# Interface mutations in an antibody Fv designed against Lysobacter lysozyme

The starting design was a 223-residue antibody Fv modelled against lysozyme from Lysobacter. All structures and outcomes described here were computed, and none was measured. Residues are numbered sequentially along each chain, not by an antibody convention.

Target sequence: MLLLAAGLIRPWEGVRYTPYVDPVGVLTVCYGSTKNVDPNRKYTKAECQARLDADMREADAAVRRCVAREMPDGVRAALISLTFNVGPKPVCVGSPGKFARAGDWPNTCKSLELYKYAGGRVYRGLVLRRADERRVCEQGLR

Starting design: VH: QVQLVQSGAEVKKPGASVKVSCKASGYGVLKKVIHWVRQAPGQGLEYMGWINQEYGLINYAQKFQGRVTMTRDTSISTVYMEVRRLRSDDTAVYYCATLAPFSNVWGQGTLVTVSS VL: DIVMTQSPSSLSASVGDRVTITCRASQNVSNELHWYQHEPGKAPKLLIYAASSLQGGVTSRFSGSGSGTDFTLTISTLQPEDFATYYCLQAQTLIYTFGGGTKVDIK

Co-folded model of the target and the binder:
């Protein structure tokens, strides 16, 4: 399940070994890692993998905390990937979390498409990323 | 929906210091990097550096290393930029800004006048 | 720090003219090049981001092109409200760099 989430996250995030400021103004490195980023150094492949693993575990913890029930592996992987990308609010207080707490997996997966905005604007990369996550989410419903 | 509000205009003598504040409001502002930019009369925009509010991480443009200090107070969502040992060529309007395409917000500017 | 060389430093033009402004970076900045309009007494306004993307609320008379080291801002049909100073900004590196600016005056 974390491997399935990593398969979703890695292609969409890409990797940057040198810190940068992202399109919404956040200091970032590696696979979209924002925690304790040192702007004065370059990061290694091993460090970036460790940050990805830690960030995925944090996202999974938020998913488990806010949706405290069993769910199909694909649904959980998609929620981890969404939480990794946009933070815990969709699963903790938004529609994906509401549907998942109710066990409504089809609507959980469909609601991922609500999160296609950056800075108040629809972003094609987010539309495509949400569609990829939905595909994995719905595969878990077999 | 980010807003940046700066402290008011200041007049200083050469050799003094000035500390300009930039108060941020809006959702998620503590995670955002705040950049500082100035413009002297008749000159172009000049990039000074940035501060990450959440962790206090800072990076200065080379020209300003050693004379500029950036700090923050996360309890009031405010960053500060201090220029020491002021010279007449430090007379400028100083801006704080997010400088991000999807969150591009500027403070109103703070005129600092250095005169003898 | 990356050096941004902007040209021309000033120009005079008439309403209706096509105006072209260039920026050259001292090293590759990919598409991390943004264009700002600056009127005296106001904060700078973002026009074009990522070399060629038009910011929301900005008139389509403005367009941007280029990648890597050479970038161009074009105003297709100059209007009275377009008389301002224009700056490129590279944001590829952690320390950003503005070009020297191009003042566009009415002829």
């Amino acid at each position: 399940m974390l491997l399935l989430a990593a398969g979703l996250i890695r292609p969409w995030e890409g990797v940057r070994y040198t810190p940068y400021v992202d399109p919404v103004g956040v200091l970032t490195v590696c696979y979209g890692s924002t925690k304790n980023v040192d702007p004065n150094r370059k990061y290694t492949k091993a460090e970036c993998q460790a940050r990805l693993d830690a960030d995925m575990r944090e996202a999974d913890a938020a998913v488990r905390r806010c949706v405290a029930r069993e769910m199909p592996d694909g649904v959980r992987a998609a929620l981890i990937s969404l939480t990794f990308n946009v933070g815990p609010k969709p699963v903790c207080v938004g529609s994906p979390g509401k549907f998942a707490r109710a066990g409504d997996w089809p609507n959980t997966c469909k609601s991922l498409e609500l999160y296609k905005y950056a800075g108040g604007r629809v972003y094609r990369g987010l539309v495509l990323r949400r569609a990829d996550e939905r595909r994995v989410c719905e595969q878990g419903l077999r | 929906q980010v807003q940046l509000v700066q402290s008011g205009a200041e007049v200083k003598k050469p050799g003094a210091s000035v500390k300009v504040s930039c108060k941020a409001s809006g959702y998620g502002v503590l995670k955002k990097v705040i950049h500082w930019v100035r413009q002297a009369p008749g000159q172009g925009l000049e990039y000074m550096g940035w501060i990450n509010q959440e962790y206090g991480l800072i990076n200065y443009a080379q020209k300003f290393q050693g004379r500029v200090t950036m700090t923050r107070d996360t309890s009031i969502s405010t960053v500060y930029m201090e220029v020491r040992r002021l010279r007449s060529d430090d007379t400028a309007v100083y801006y704080c800004a997010t400088l991000a395409p999807f969150s591009n917000v500027w403070g109103q500017g703070t005129l600092v006048t250095v005169s003898s | 720090d990356i050096v941004m060389t902007q040209s021309p430093s000033s120009l005079s033009a008439s309403v209706g003219d096509r105006v072209t402004i260039t920026c050259r970076a001292s090293q590759n900045v990919s598409n991390e090049l943004h264009w700002y309009q600056h009127e005296p007494g106001k904060a700078p306004k973002l026009l074009i981001y990522a070399a060629s993307s038009l910011q929301g609320g900005v008139t389509s008379r403005f367009s941007g092109s280029g990648s890597g080291t050479d970038f161009t801002l074009t105003i297709s049909t100059l209007q009275p409200e377009d008389f301002a100073t224009y700056y490129c900004l590279q944001a590829q590196t952690l320390i950003y760099t503005f070009g020297g600016g191009t003042k566009v005056d009415i002829k």

The Fv sat over two target strands, Y20–D22 and G25–L27, and the P23–V24 turn between them. Heavy-chain V33 and F102 formed backbone-to-backbone hydrogen bonds with target G25 and P23, respectively, and heavy-chain K32 bonded to the backbone of target V24. CDR-H3 packed around the turn, while CDR-H2 reached target L27 and the N36–N40 segment. Light-chain L94 lay against target P19, Y20 and P39.

Each candidate was made from, and compared with, the best design so far, termed the parent.

## Heavy-chain K31->T

Heavy-chain K31->T in CDR-H1 gave what was predicted to be a far poorer binder than the parent. The lysine had only grazed target G25 and V26, yet the mutant could not be placed reliably on the target. Those marginal contacts did not explain the loss, although a β-branched threonine may have altered the loop's shape. The parent was kept.

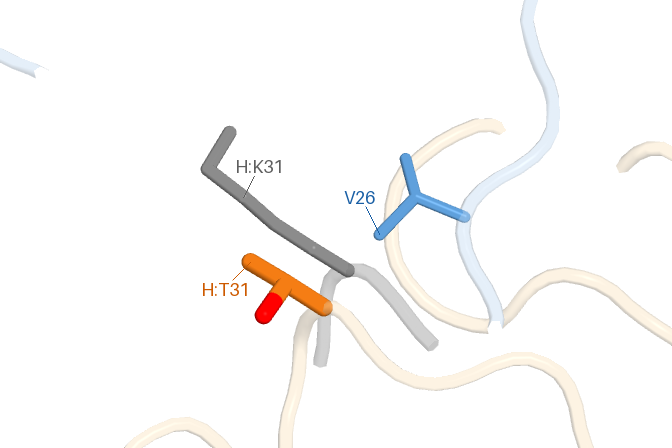
Heavy-chain K31->T overlaid on the parent's pose, with the old side chain in gray, the new one in orange and target V26 in blue. These views use one predicted model apiece and draw its polar contacts as dashes; a bond that most other predictions lack is treated as absent in the text.

## Light-chain L94->Y

For light-chain L94->Y, the computed effect on binding was strongly destabilizing. This CDR-L3 leucine had rested against target P19, Y20 and P39, whereas the tyrosine variant had no dependable binding pose. A longer, rigid ring with a polar tip may have fitted this largely nonpolar patch poorly. Leucine was retained.

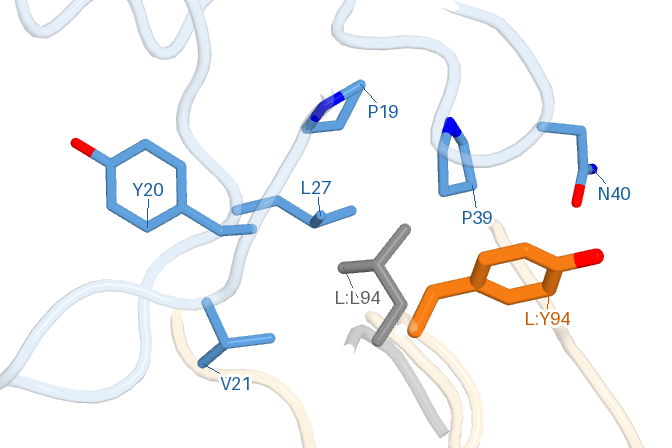
Light-chain L94->Y among target P19, Y20, V21, L27, P39 and N40.

## Light-chain G56->Y and Q92->W

Carrying light-chain G56->Y and Q92->W, the Fv was predicted to bind better than the parent. In CDR-L3, glutamine had only brushed target R16, whereas tryptophan packed against it and added a hydrogen bond through its own backbone. Position 56 in CDR-L2 made glancing contact with target R121 before and after. An indole offers a broad surface for an arginine to lie on, making position 92 a plausible contributor, but neither mutation was tested alone. Both were carried forward.

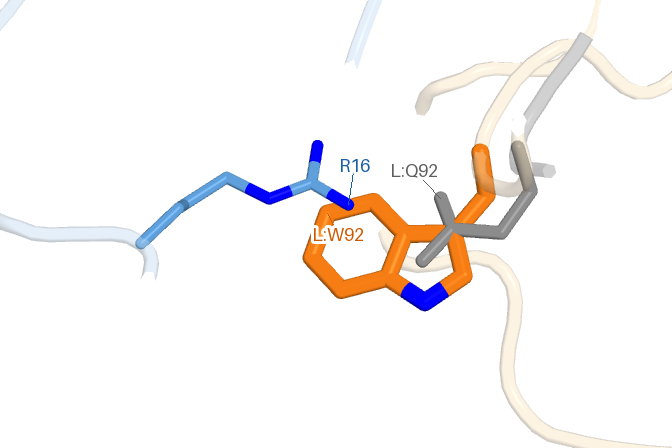
Light-chain Q92->W beside target R16.

## Heavy-chain V33->Y and L57->P

Heavy-chain V33->Y with L57->P was predicted to make a much poorer binder. In the parent, the CDR-H1 valine packed against target V21 and held the backbone bond to G25, while the CDR-H2 leucine covered target P39. The candidate's placement was too uncertain to assign contacts. Tyrosine may have crowded the target strands, or proline may have distorted CDR-H2. Neither was kept.

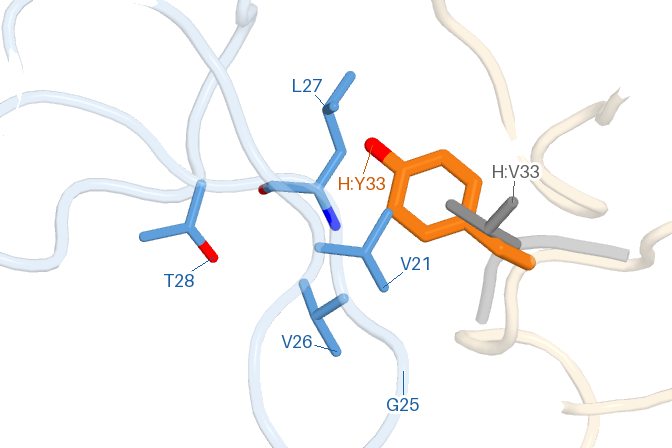
Heavy-chain V33->Y overlaid on the parent's pose, near target V21 and G25–T28.

## Heavy-chain Y55->N and light-chain L94->G

The combination of heavy-chain Y55->N and light-chain L94->G was computed to be strongly destabilizing for binding. The CDR-H2 tyrosine had lain against target N36, and the leucine had spanned target P19, Y20, L27 and P39. No convincing complex emerged after the change. Glycine would strip the side chain from that patch and loosen CDR-L3, a plausible cause that this pairing did not isolate. The parent was unchanged.

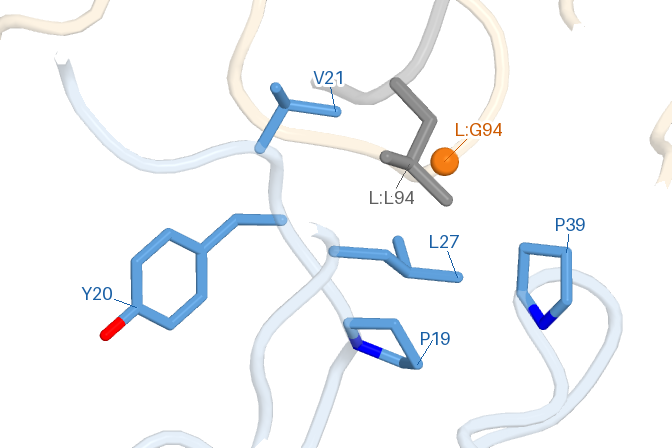
Light-chain L94->G with target P19, Y20, V21, L27 and P39.

## Heavy-chain L57->A and light-chain Y96->E

With heavy-chain L57->A and light-chain Y96->E, the Fv was expected to bind far worse than the parent. The leucine had covered target P39, and the CDR-L3 tyrosine had just reached target V21. The candidate had no well-defined pose. Alanine may have been too short to cover the proline, or glutamate may have brought an uncompensated charge close to a nonpolar surface. Both mutations were discarded.

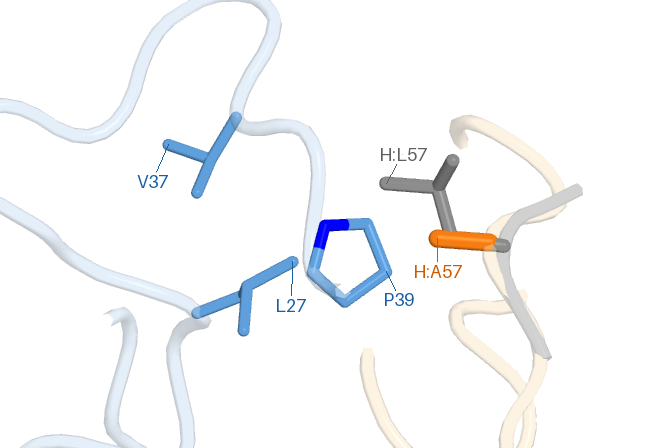
Heavy-chain L57->A overlaid on the parent's pose, near target L27, V37 and P39.

## Heavy-chain N52->L and Y55->S

Heavy-chain N52->L and Y55->S, both in CDR-H2, yielded a better predicted binder. The asparagine had made no persistent target contact, whereas leucine packed against target L27. Serine, meanwhile, gave up the tyrosine's contact with target N36. Burying one leucine against another may have outweighed that loss, although the separate contributions were unresolved. This candidate became the parent.

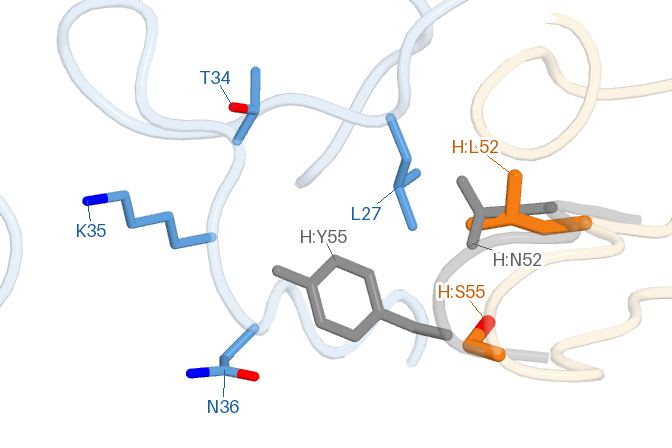
Heavy-chain N52->L and Y55->S with target L27, T34, K35 and N36.

## Heavy-chain F102->Y

For heavy-chain F102->Y in CDR-H3, the modelled effect on binding was about neutral. Tyrosine preserved the backbone bond to target P23 and the packing against P23, V24 and Y123, and also reached target A118. Either aromatic ring appeared to suit the site, with no evident benefit from the extra reach. Phenylalanine was retained.

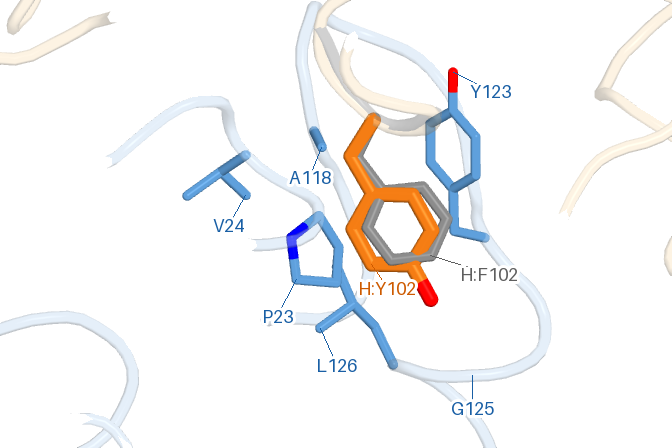
Heavy-chain F102->Y near target P23, V24, A118 and Y123, with the parent overlaid on the candidate's pose.

## Light-chain S30->G

Carrying light-chain S30->G, the Fv was predicted to bind much like the parent. Neither residue at this CDR-L1 position engaged the target consistently, so removing the small polar side chain presumably cost the interface little. The mutation was not adopted.

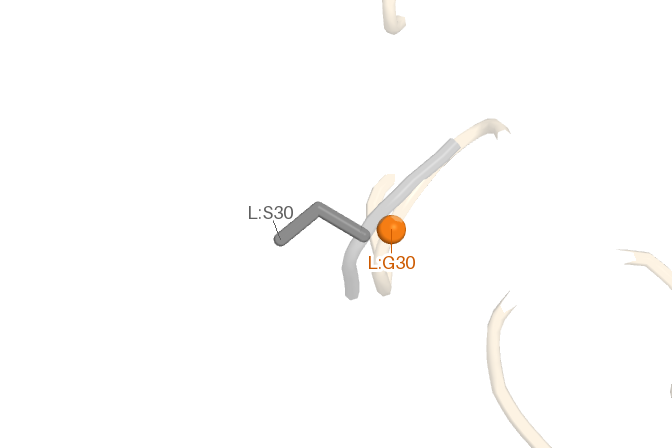
Light-chain S30->G, with no target residue near enough to be drawn.

## Heavy-chain P101->V and light-chain Y49->I

Heavy-chain P101->V with light-chain Y49->I left predicted binding on par with the parent. In CDR-H3, valine kept the packing against target P23 and added a backbone-to-backbone hydrogen bond to it, consistent with valine having the amide hydrogen that proline lacks. In the framework, isoleucine lost the tyrosine's faint contact with target Y123. The backbone of light-chain L54 also gained a hydrogen bond to target R121. The contacts did not explain why these additions brought no net gain, and the parent was kept.

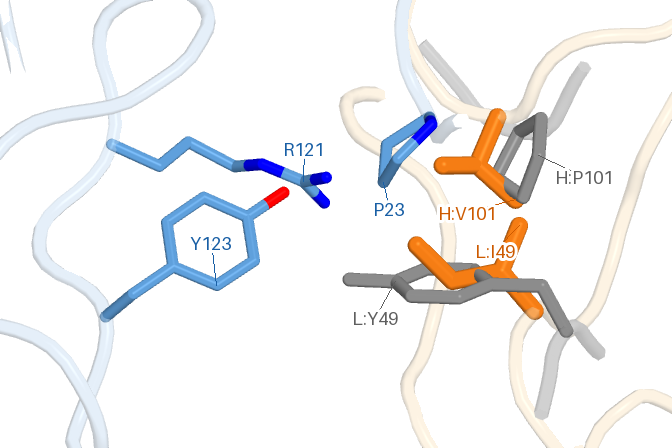
Heavy-chain P101->V and light-chain Y49->I with target P23, R121 and Y123.

## Heavy-chain N59->Q

The single mutation heavy-chain N59->Q was computed to be stabilizing for binding. This CDR-H2 asparagine had bonded to target N40 in the starting design, but in the current parent it only skimmed P39 and N40. Glutamine hydrogen-bonded to both target N40 and the backbone of P39. Its extra methylene probably brought the same amide chemistry within better reach of the loop. The mutation was carried forward.

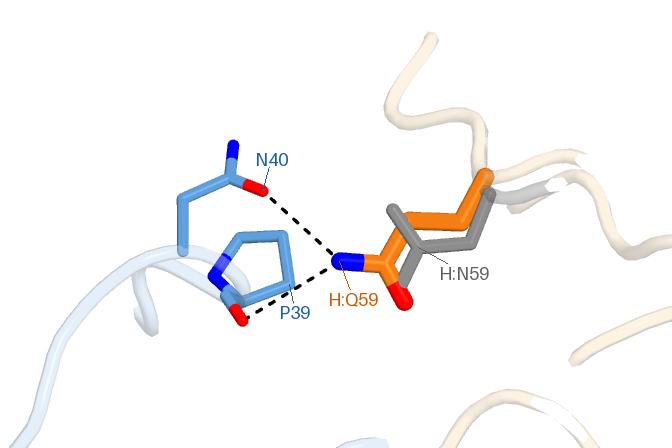
Heavy-chain N59->Q beside target P39 and N40.

## Heavy-chain S103->F and light-chain Y49->F

With heavy-chain S103->F and light-chain Y49->F, the Fv was expected to bind about as well as the parent. The CDR-H3 serine had lightly touched target P23 and V24, and its replacement packed against V24. The light-chain ring shifted from grazing target Y123 to resting on R121. Heavy-chain K32 and W50 also gained packing against target G25 and L27, respectively. The added contact gave no clear advantage, for reasons that were not apparent, and neither mutation was kept.

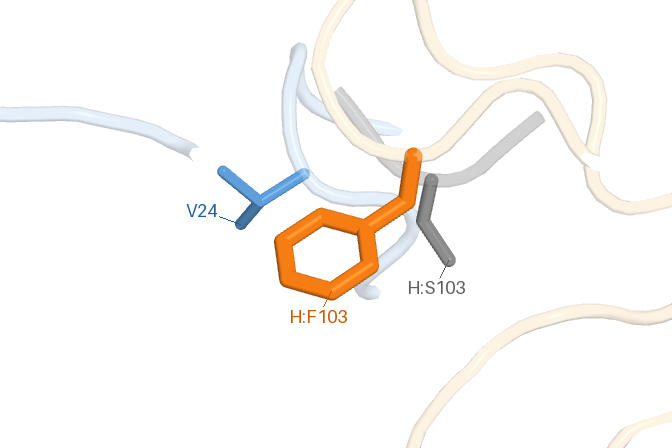
Heavy-chain S103->F beside target V24.

## Heavy-chain V33->L and S55->R

Heavy-chain V33->L and S55->R produced a binder predicted to be comparable to the parent. Leucine maintained the backbone bond to target G25 but packed against L27 instead of V21. Arginine, replacing a serine with no lasting contact, lay along target N36 and bonded to the backbone of V37. Heavy-chain K32 gained packing against target G25, while heavy-chain L52 lost its packing against target L27. Gains and losses may have cancelled, and the parent was retained.

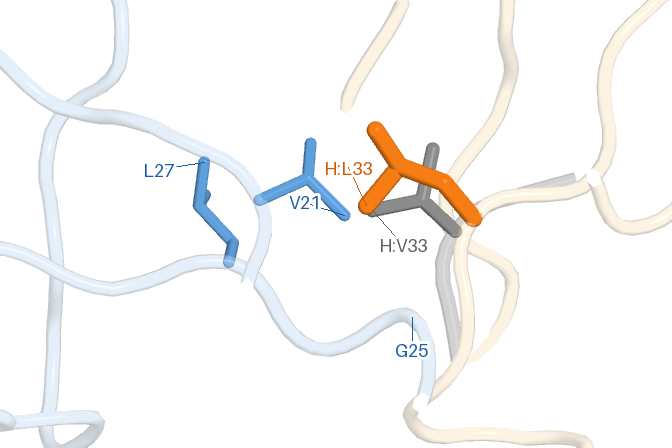
Heavy-chain V33->L with target V21, G25 and L27.

## Heavy-chain V33->M and F102->Q

For heavy-chain V33->M with F102->Q, the computed effect on binding was destabilizing. Methionine still met target V21, glutamine still met target P23, V24 and Y123, and both positions kept their backbone bonds. However, heavy-chain A100 no longer packed against target P23. A polar amide may have covered the nonpolar turn less well than a phenyl ring, although the flexible methionine could also have been responsible. Neither mutation was adopted.

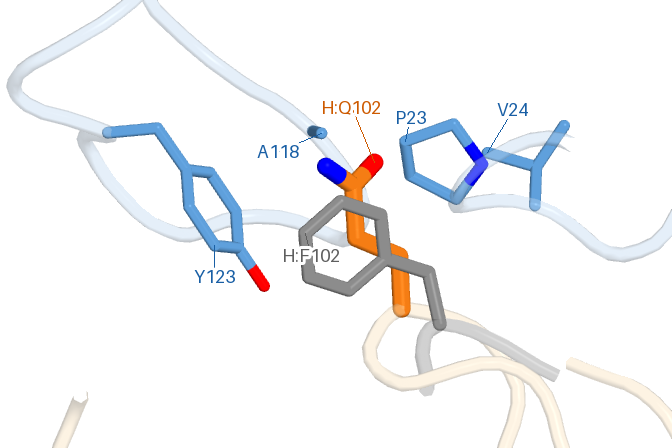
Heavy-chain F102->Q with target P23, V24, A118 and Y123.

## The final design and the target's preferences

The best design was the candidate that introduced heavy-chain N59->Q, which also carried heavy-chain N52->L and Y55->S and light-chain G56->Y and Q92->W. It was predicted to bind far better than the starting design. Its interface was modelled with confidence, and light-chain Y56 now packed against target R121.

Final design: VH: QVQLVQSGAEVKKPGASVKVSCKASGYGVLKKVIHWVRQAPGQGLEYMGWILQESGLIQYAQKFQGRVTMTRDTSISTVYMEVRRLRSDDTAVYYCATLAPFSNVWGQGTLVTVSS VL: DIVMTQSPSSLSASVGDRVTITCRASQNVSNELHWYQHEPGKAPKLLIYAASSLQYGVTSRFSGSGSGTDFTLTISTLQPEDFATYYCLQAWTLIYTFGGGTKVDIK

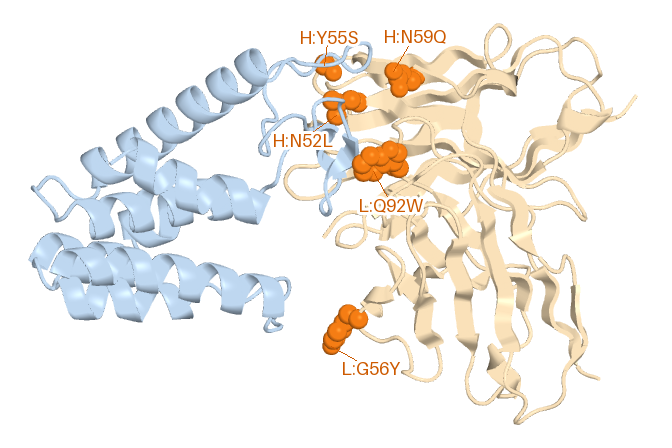
The final complex, with the target in pale blue, the Fv in pale orange and side chains that differ from the start as orange spheres.

The predictions favored a binder that held the target's turn through backbone hydrogen bonds and surrounded it with nonpolar side chains. Heavy-chain K32, V33 and F102 supplied those bonds, with A100 and P101 packing alongside. Heavy-chain position 102 accepted phenylalanine or tyrosine, and position 33 suited valine, with leucine tolerated in one pairing. The patch around target L27 and P39 was served by heavy-chain W50 and by leucines at heavy-chain 52 and 57 and light-chain 94.

At the edges, the predictions favored glutamine at heavy-chain 59 to reach target P39 and N40, the only gain traced to a single mutation. Aromatic residues at light-chain 92 and 56, facing target R16 and R121, were favored as a pair. Heavy-chain position 55 did not need a large side chain.

The clearest mutations to avoid were heavy-chain K31->T and light-chain L94->Y, each strongly disfavored alone. Evidence from pairs also argued for caution with glycine at light-chain 94, glutamate at light-chain 96, alanine or proline at heavy-chain 57, tyrosine or methionine at heavy-chain 33, and glutamine at heavy-chain 102. Additional contacts did not by themselves ensure better predicted binding.